A protein surface that offers mostly the side of a helix poses an awkward chemical problem: greasy leucines and valines lie among polar and charged side chains, and a binder has to cover the former without stranding the latter away from water. The site here is such a helix, plus a nearby loop, on a DUF2510 domain-containing protein from Brevibacterium.

Target sequence: MDFSHHDDQALEALRSEVVAEQNRRWTLAQAGATLDSLTRSVLTANGVTEGDEWVRPADATTSYPKGWRVTLDGKTWTSTRSGNTLKPGGAGWTEEKP

Starting minibinder, 89 residues: SLTPFEQFKLLKKPQDRAKFAFDLFFEAVDLAKEGADVKEAIKQVKKALKEAKKDVKNAKTKKGRKLDKVAVRAFKGALKLLNAQHAAQ

Structure prediction before any mutation:
């Protein structure tokens, strides 16, 4: 009997388990990017363009993706969060200097 | 009470369908973080995804079609999360 064959089967089972857990963690880590892609699509479907005046989101489908630019109070703000429903002027936004 | 798929099928407006899909995506994230048993969730999302693809095909306006495409992508994202969780169990 080939002893190395049995060791290879046990190693492959462990490797497969580790790969599955790594993929689970990676997929979760990408959830924010997925949300940003979806919210950008909703903004586009609603005719919203970067630089448009900030409108308070009613829910996550109208939130702003990370990196999105809006105007408010004569200033331009860039979102620092995925799924951003916060008002510019504090957390979640960085003011863009002229 | 209605299953998630049955609830989805009752929604007539593309905006409502997209919102439902977003909510289900967030639920999928929560289930994956909790390490929950996701077999039933996978079944429901697969049914909703199939229905959402029909909604895209039957869309009556450009805006509605774009929103229904968002719902499809949200369900695909949810399914990816749930499948990854199931495979790791």
């Amino acid at each position: 009997m080939d002893f190395s064959h049995h060791d290879d089967q046990a190693l492959e089972a462990l490797r497969s388990e580790v790969v599955a857990e790594q993929n689970r963690r990676w997929t979760l880590a990408q959830a924010g990017a997925t949300l940003d892609s979806l919210t950008r699509s909703v903004l586009t479907a609603n005719g919203v363009t970067e630089g448009d005046e900030w409108v308070r989101p009613a829910d996550a489908t109208t939130s702003y993706p990370k990196g999105w630019r809006v105007t408010l109070d004569g200033k331009t703000w860039t979102s620092t969060r995925s799924g951003n429903t916060l008002k510019p002027g504090g957390a979640g936004w960085t003011e863009e200097k002229p | 009470s209605l299953t998630p798929f049955e609830q989805f099928k009752l929604l007539k407006k593309p905006q409502d369908r997209a919102k439902f899909a977003f909510d289900l995506f967030f639920e999928a994230v929560d289930l994956a973080k909790e390490g929950a048993d996701v077999k039933e969730a996978i079944k429901q999302v697969k049914k909703a995804l199939k229905e959402a693809k029909k909604d895209v095909k039957n869309a009556k306006t450009k805006k509605g079609r774009k929103l229904d495409k968002v719902a499809v992508r949200a369900f695909k994202g949810a399914l990816k999360l749930l499948n990854a969780q199931h495979a790791a169990q």

All structures and binding effects here are computed predictions, not experimental measurements. Each variant is built on the baseline, the best design so far, and compared with it. Residues belong to the binder unless marked as the target's.

## Arg73→Trp

Q: Arg73, on helix 4, hydrogen-bonds to target Ser37 and Ser41 and rests against target Leu38. How does Arg73→Trp affect the thermodynamic favourability of binding?

A: It is predicted to drop sharply. Trp73 touches only target Ser41, the hydrogen bonds disappear, and Lys19 loses contact with target Asp59. A rigid ring probably cannot reach both serines as arginine's flexible, donor-rich side chain does.

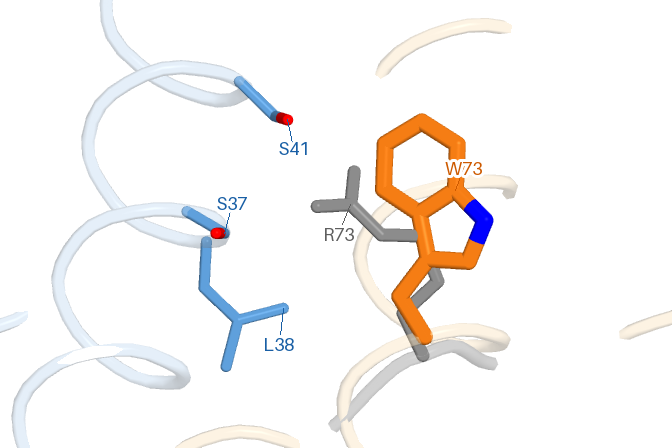
Arg73→Trp beside target Ser37, Leu38 and Ser41, with the old side chain gray, the new one orange and target residues blue. In every panel, a dashed line is a polar contact in that particular model; some don't hold up in repeat predictions, and the text doesn't count them.

## Ala74→Asp, Lys80→Met, Ala87→Leu

Q: Ala74 sits against target Leu38, Lys80 meets target Thr27, and Ala87 grazes target Ala20. Would these mutations strengthen the binder's grip?

A: No, the predicted grip is much weaker, and no reliable bound arrangement emerges. Placing aspartate's charge against a leucine is a plausible cause, though the three effects cannot be separated.

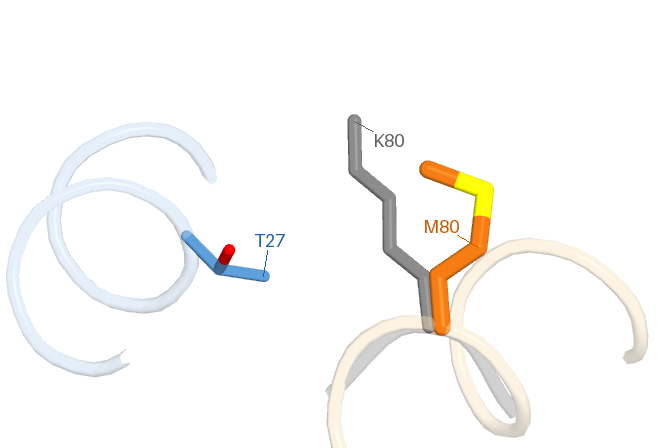
Lys80→Met near target Thr27, with the variant overlaid on the baseline's pose.

## Leu67→Tyr, Val70→Ser, Ala74→Val

Q: Leu67 covers target Val42 and Ala45, Val70 meets target Ser41 and Val42, and Ala74 faces target Leu38. Does this trio make a weaker binder?

A: Yes, far weaker in the prediction, with no dependable placement on the target. Serine removes nonpolar surface while tyrosine and valine add bulk, which together may spoil the fit between the helices.

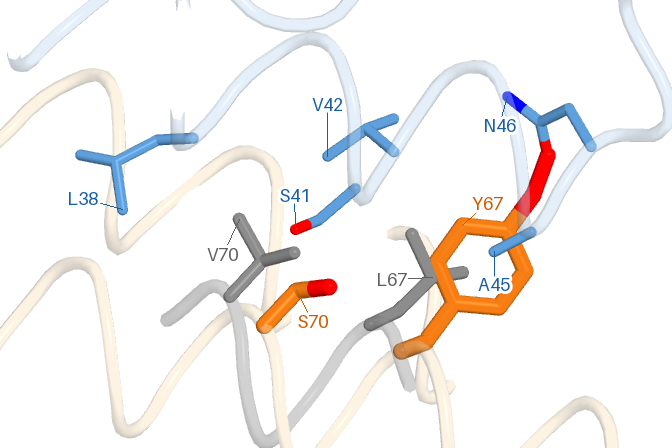
Val70→Ser and Leu67→Tyr with target Leu38, Ser41, Val42, Ala45 and Asn46.

## Phe26→Tyr, Arg73→Val, Ala87→Val

Q: Phe26, on helix 2, contacts target Leu35 and Ala60. Arg73 bonds to the two target serines, and Ala87 skims target Ala20. Is this variant better, worse or a tie?

A: Worse, by a wide computed margin. Tyr26 and Val87 keep their predecessors' contacts, while Val73 retains only target Leu38. The missing serine hydrogen bonds are the leading suspect, echoing the tryptophan variant.

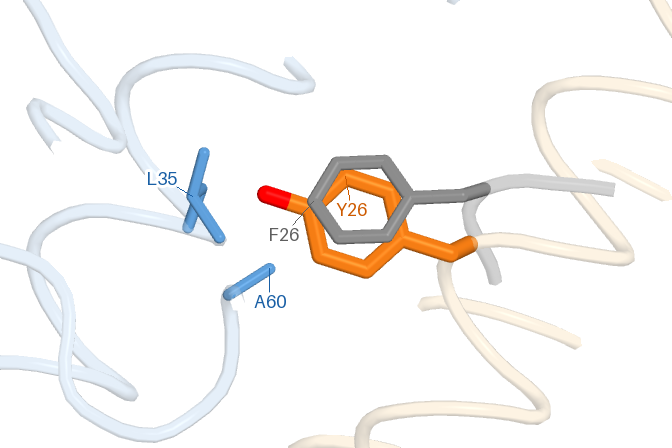
Phe26→Tyr beside target Leu35 and Ala60.

## Lys33→Arg, Lys66→Ser, Arg73→Thr

Q: Lys33 leans on target Leu28, Lys66 leans on target Ala45, and Arg73 spans target Ser37 and Ser41. Is this set affinity-enhancing, affinity-reducing or affinity-neutral?

A: Strongly affinity-reducing, as modelled. Arg33 keeps its contact, Ser66 hardly reaches its partner, and Lys19 leaves target Asp59. Thr73 touches target Leu38 but bonds to neither serine, suggesting that this position needs length as well as polarity.

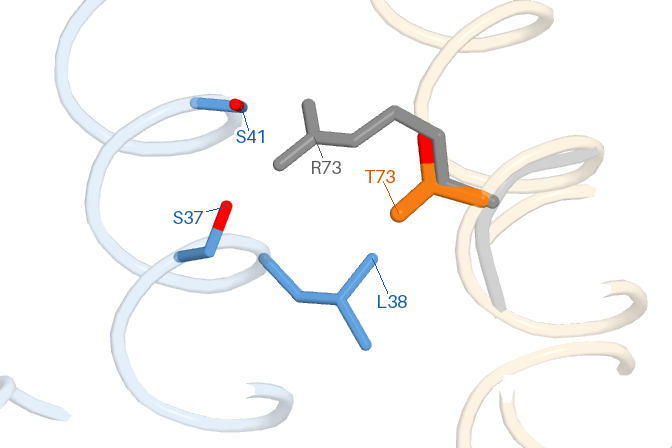
Arg73→Thr with target Ser37, Leu38 and Ser41.

## Phe22→Tyr, Val29→Ser, Leu67→Phe

Q: Phe22 nestles among target Leu35, Leu38, Thr39, Val42, Ala60 and Thr61. Val29 brushes target Leu28 and Ala31, and Leu67 covers target Val42 and Ala45. Is this variant worth pursuing?

A: No, it is expected to bind far worse, and its position on the target is uncertain. An added hydroxyl may be hard to bury in Phe22's crowded surroundings, but either other mutation could contribute.

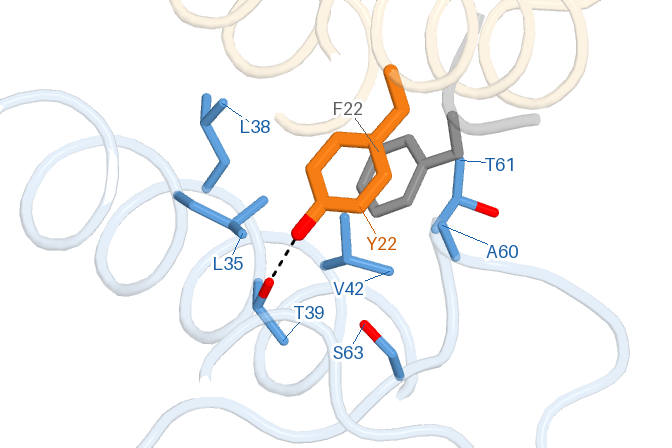
Phe22→Tyr among target Leu35, Leu38, Thr39, Val42, Ala60, Thr61 and Ser63.

## Val29→Ala

Q: Val29, on helix 2, makes only glancing contact with target Leu28 and Ala31. What does Val29→Ala do to the favourability of binding?

A: It goes down in the prediction, though less steeply than in the earlier variants. Ala29 still brushes target Leu28 but no longer reaches target Ala31. Even light nonpolar coverage seems useful here.

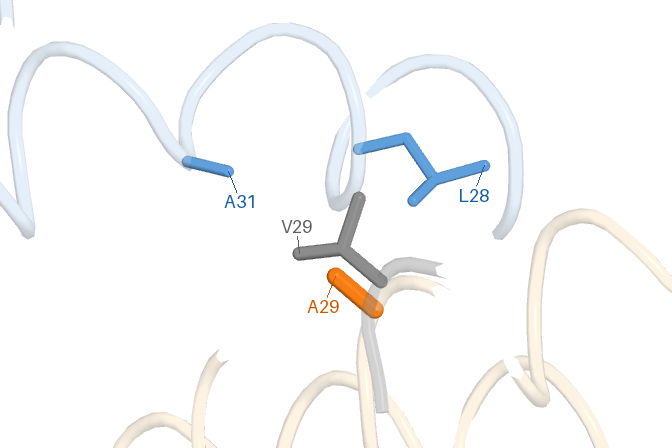
Val29→Ala near target Leu28 and Ala31.

## Ala18→Ser, Phe25→Met, Val29→Arg

Q: Ala18 just reaches target Thr61, Phe25 lies over target Ala31 and Thr34, and Val29 skims target Leu28 and Ala31. Would these mutations tighten the grip?

A: No, the modelled grip weakens greatly, leaving no trustworthy picture of the complex. Losing an aromatic ring and introducing a long, charged side chain probably suits this largely nonpolar patch poorly.

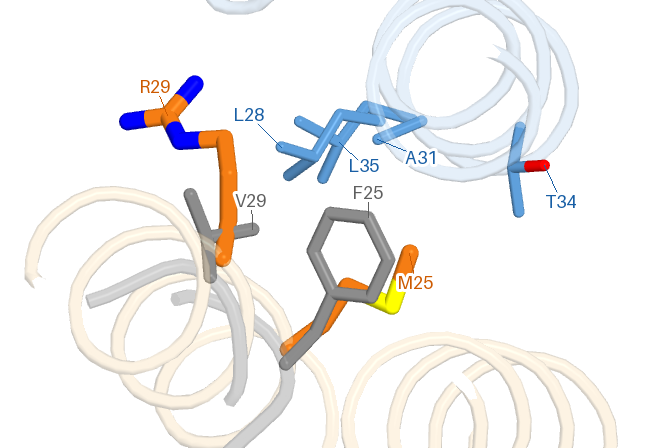
Phe25→Met and Val29→Arg with target Leu28, Ala31, Thr34 and Leu35.

## Ala84→Gln

Q: Ala84, late in helix 4, rests against target Arg24. Does Ala84→Gln weaken the binder?

A: Yes, predicted binding is much weaker. Gln84 finds no lasting partner, and Lys80, Leu81 and Ala88 lose contact with target Thr27, Leu28 and Ala20, respectively. The longer side chain may shift this whole end of the helix.

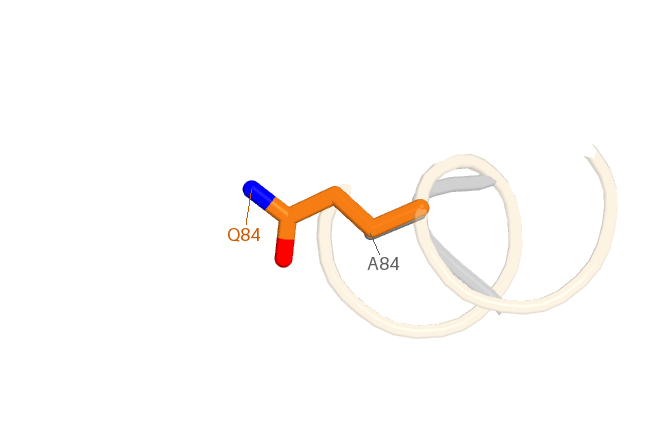
Ala84→Gln, with the old binder overlaid on the new pose and no target residue close enough to draw.

## Ala18→Thr, Lys66→His, Ala84→Gln

Q: Ala18 grazes target Thr61, Lys66 contacts target Ala45, and Ala84 meets target Arg24. Better, worse or tie?

A: Far worse, by prediction. His66 keeps its contact and adds a hydrogen bond to the backbone of target Ser41, but Thr18 has no stable partner and Gln84 only skims target Trp26 and Thr27. Ala32 loses its backbone hydrogen bond to target Arg24. Lys80 and Leu81 shed the same contacts as with Ala84→Gln alone, making that mutation the likely burden.

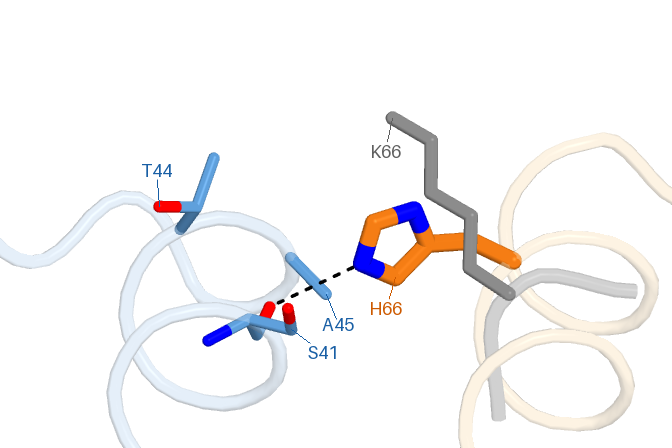
Lys66→His beside target Ser41, Thr44 and Ala45.

## Lys63→Ala

Q: Lys63, early in helix 4, lies along target Ala45 and Asn46 and hydrogen-bonds to the latter. Does Lys63→Ala count as enhancing, reducing or neutral for affinity?

A: Reducing, with a large predicted loss. Ala63 makes no consistent contact, while Lys19 and Lys33 let go of target Asp59 and Leu28, respectively. Lysine's reach and amino group appear to secure this edge of the interface.

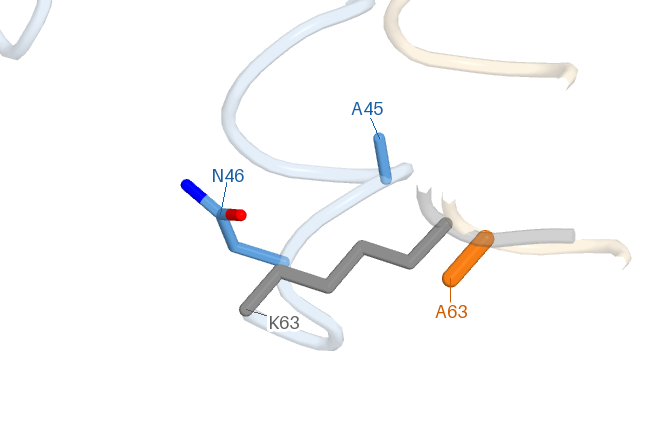
Lys63→Ala with target Ala45 and Asn46.

## Ala74→Pro

Q: Ala74 presents its methyl group to target Leu38 from the middle of helix 4. Is Ala74→Pro worth pursuing for binding?

A: No, computed binding is far worse, with no convincing docked structure. Proline lacks the backbone NH that a helix uses for hydrogen bonding, so it probably distorts this contact-rich stretch.

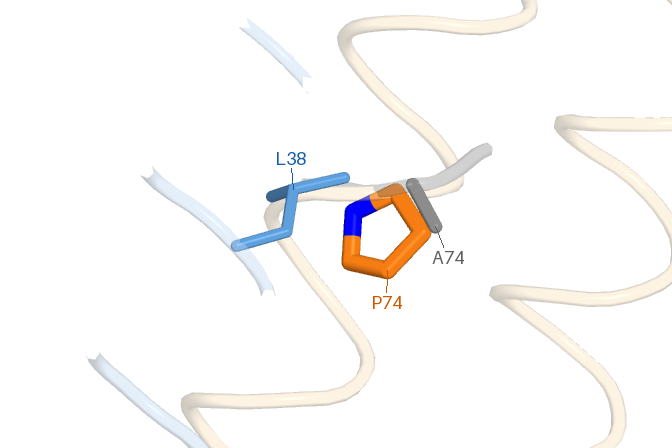
Ala74→Pro beside target Leu38.

## Lys19→Arg, Gly35→Arg, His86→Asp

Q: Lys19, on helix 2, touches target Asp59 and Thr61. Neither Gly35, in a loop, nor His86, on helix 4, has a regular target partner. How does the favourability of binding respond?

A: It is predicted to rise, and all three mutations enter the baseline. Arg19 keeps both contacts and forms a salt bridge with target Asp59. Arg35 forms another with target Glu21, although it also approaches the like charges of target Arg24 and Arg25. Asp86 stays unengaged. The new charge pairs plausibly explain the gain, but no single mutation can be credited.

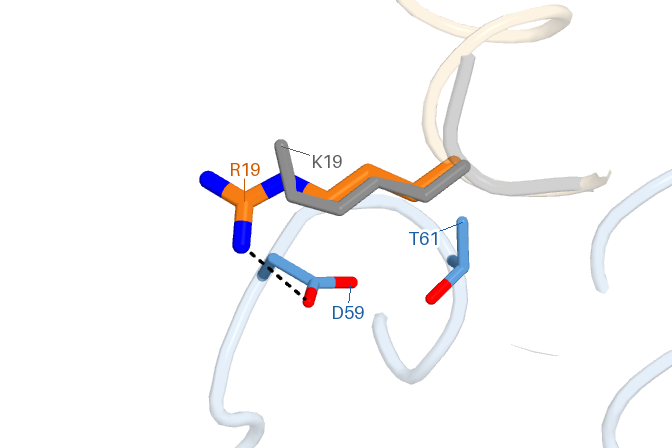
Lys19→Arg with target Asp59 and Thr61.

## Val29→Pro, Ala87→Val, Ala88→Leu

Q: Val29 lightly contacts target Leu28 and Ala31, Ala87 grazes target Ala20, and Ala88 sits against target Ala20 and Arg24. Would this combination strengthen the hold?

A: No, the expected hold is far weaker, and the binder cannot be placed with confidence. Proline may disrupt helix 2, and the bulkier residues may crowd the tip of helix 4.

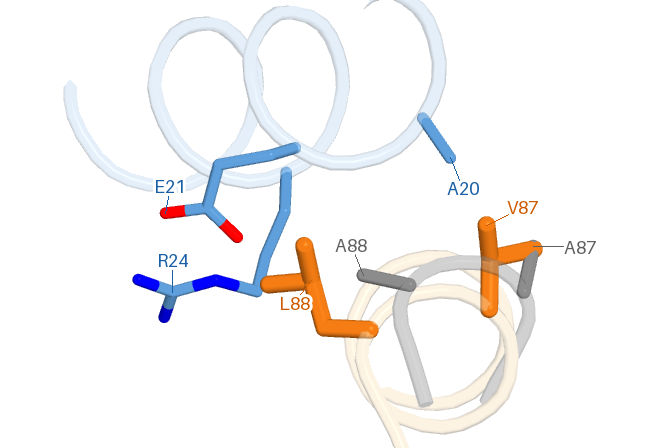
Ala88→Leu and Ala87→Val near target Ala20, Glu21 and Arg24, with the variant overlaid on the baseline's pose.

## Ala74→Tyr

Q: Ala74's one partner is target Leu38. Does Ala74→Tyr give a weaker binder?

A: Yes, much weaker as modelled. Tyr74 reaches both target Leu35 and Leu38, but Phe22 loses target Leu38 and Thr39, and Arg19 no longer nestles against target Asp59. The new ring seems to win its contact by disturbing the existing fit.

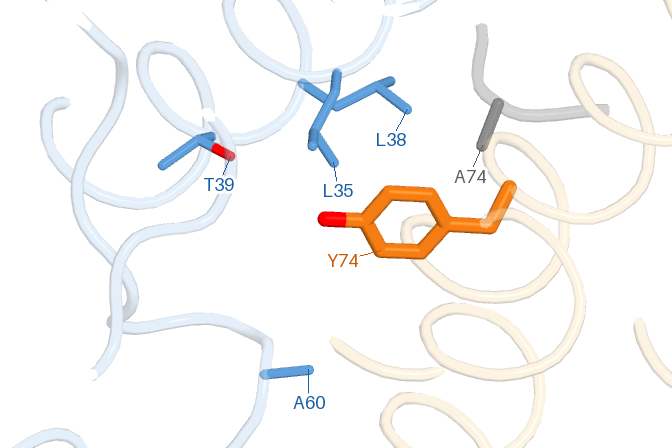
Ala74→Tyr among target Leu35, Leu38, Thr39 and Ala60.

## Ala71→Val

Q: Ala71, on helix 4, has no persistent contact with the target. Should Ala71→Val be tagged better, worse or tie?

A: Better, in the prediction, so it joins the baseline. Val71 does not engage the target either. Its neighbour Val70 gains contact with target Leu38, while Arg19 loses target Thr61 and Lys80 loses target Thr27. These contacts do not clearly explain the gain; a small change in the binder's own packing is one possibility.

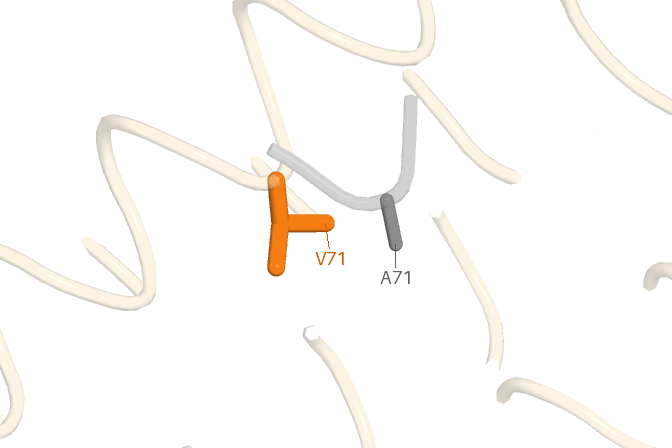
Ala71→Val, with no target residue near enough to draw.

## What this target wants

The best design overall carries Lys19→Arg, Gly35→Arg, Ala71→Val and His86→Asp. It is predicted to bind better than the starting design, and its interface is modelled with confidence.

Final sequence: SLTPFEQFKLLKKPQDRARFAFDLFFEAVDLAKERADVKEAIKQVKKALKEAKKDVKNAKTKKGRKLDKVVVRAFKGALKLLNAQDAAQ

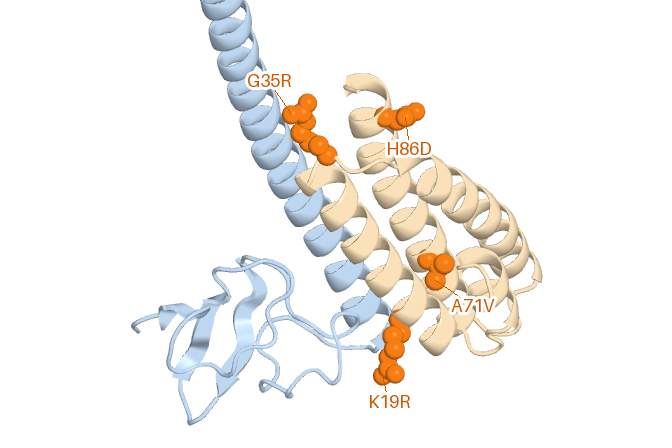
The whole final complex, with the target pale blue, the binder pale orange and side chains that differ from the start as orange spheres.

The predictions favour a nonpolar centre. On helix 2, Phe22 and Phe26 span the target's helix and loop, while Phe25 and Val29 cover target Ala31. On helix 4, Leu67, Val70 and a small Ala74 line up along target Val42 and Leu38. Several of these changed only in combination, so their individual requirements are less certain.

Around that centre, the predictions favour long hydrogen-bond donors: Arg73 for target Ser37 and Ser41, Lys63 for target Asn46, and Arg19 for a salt bridge to target Asp59. The case for Arg35 is less clear, since in the final complex it rests on target Ala20 without its earlier salt bridge. Away from direct contact, valine is preferred to alanine at binder position 71.

They argue against proline in the contacting helices, extra bulk at Ala74 or Ala84, trimming Val29, and giving up the reach of Arg73 or Lys63. A new contact is no guarantee of better predicted binding when it comes at the expense of those already in place.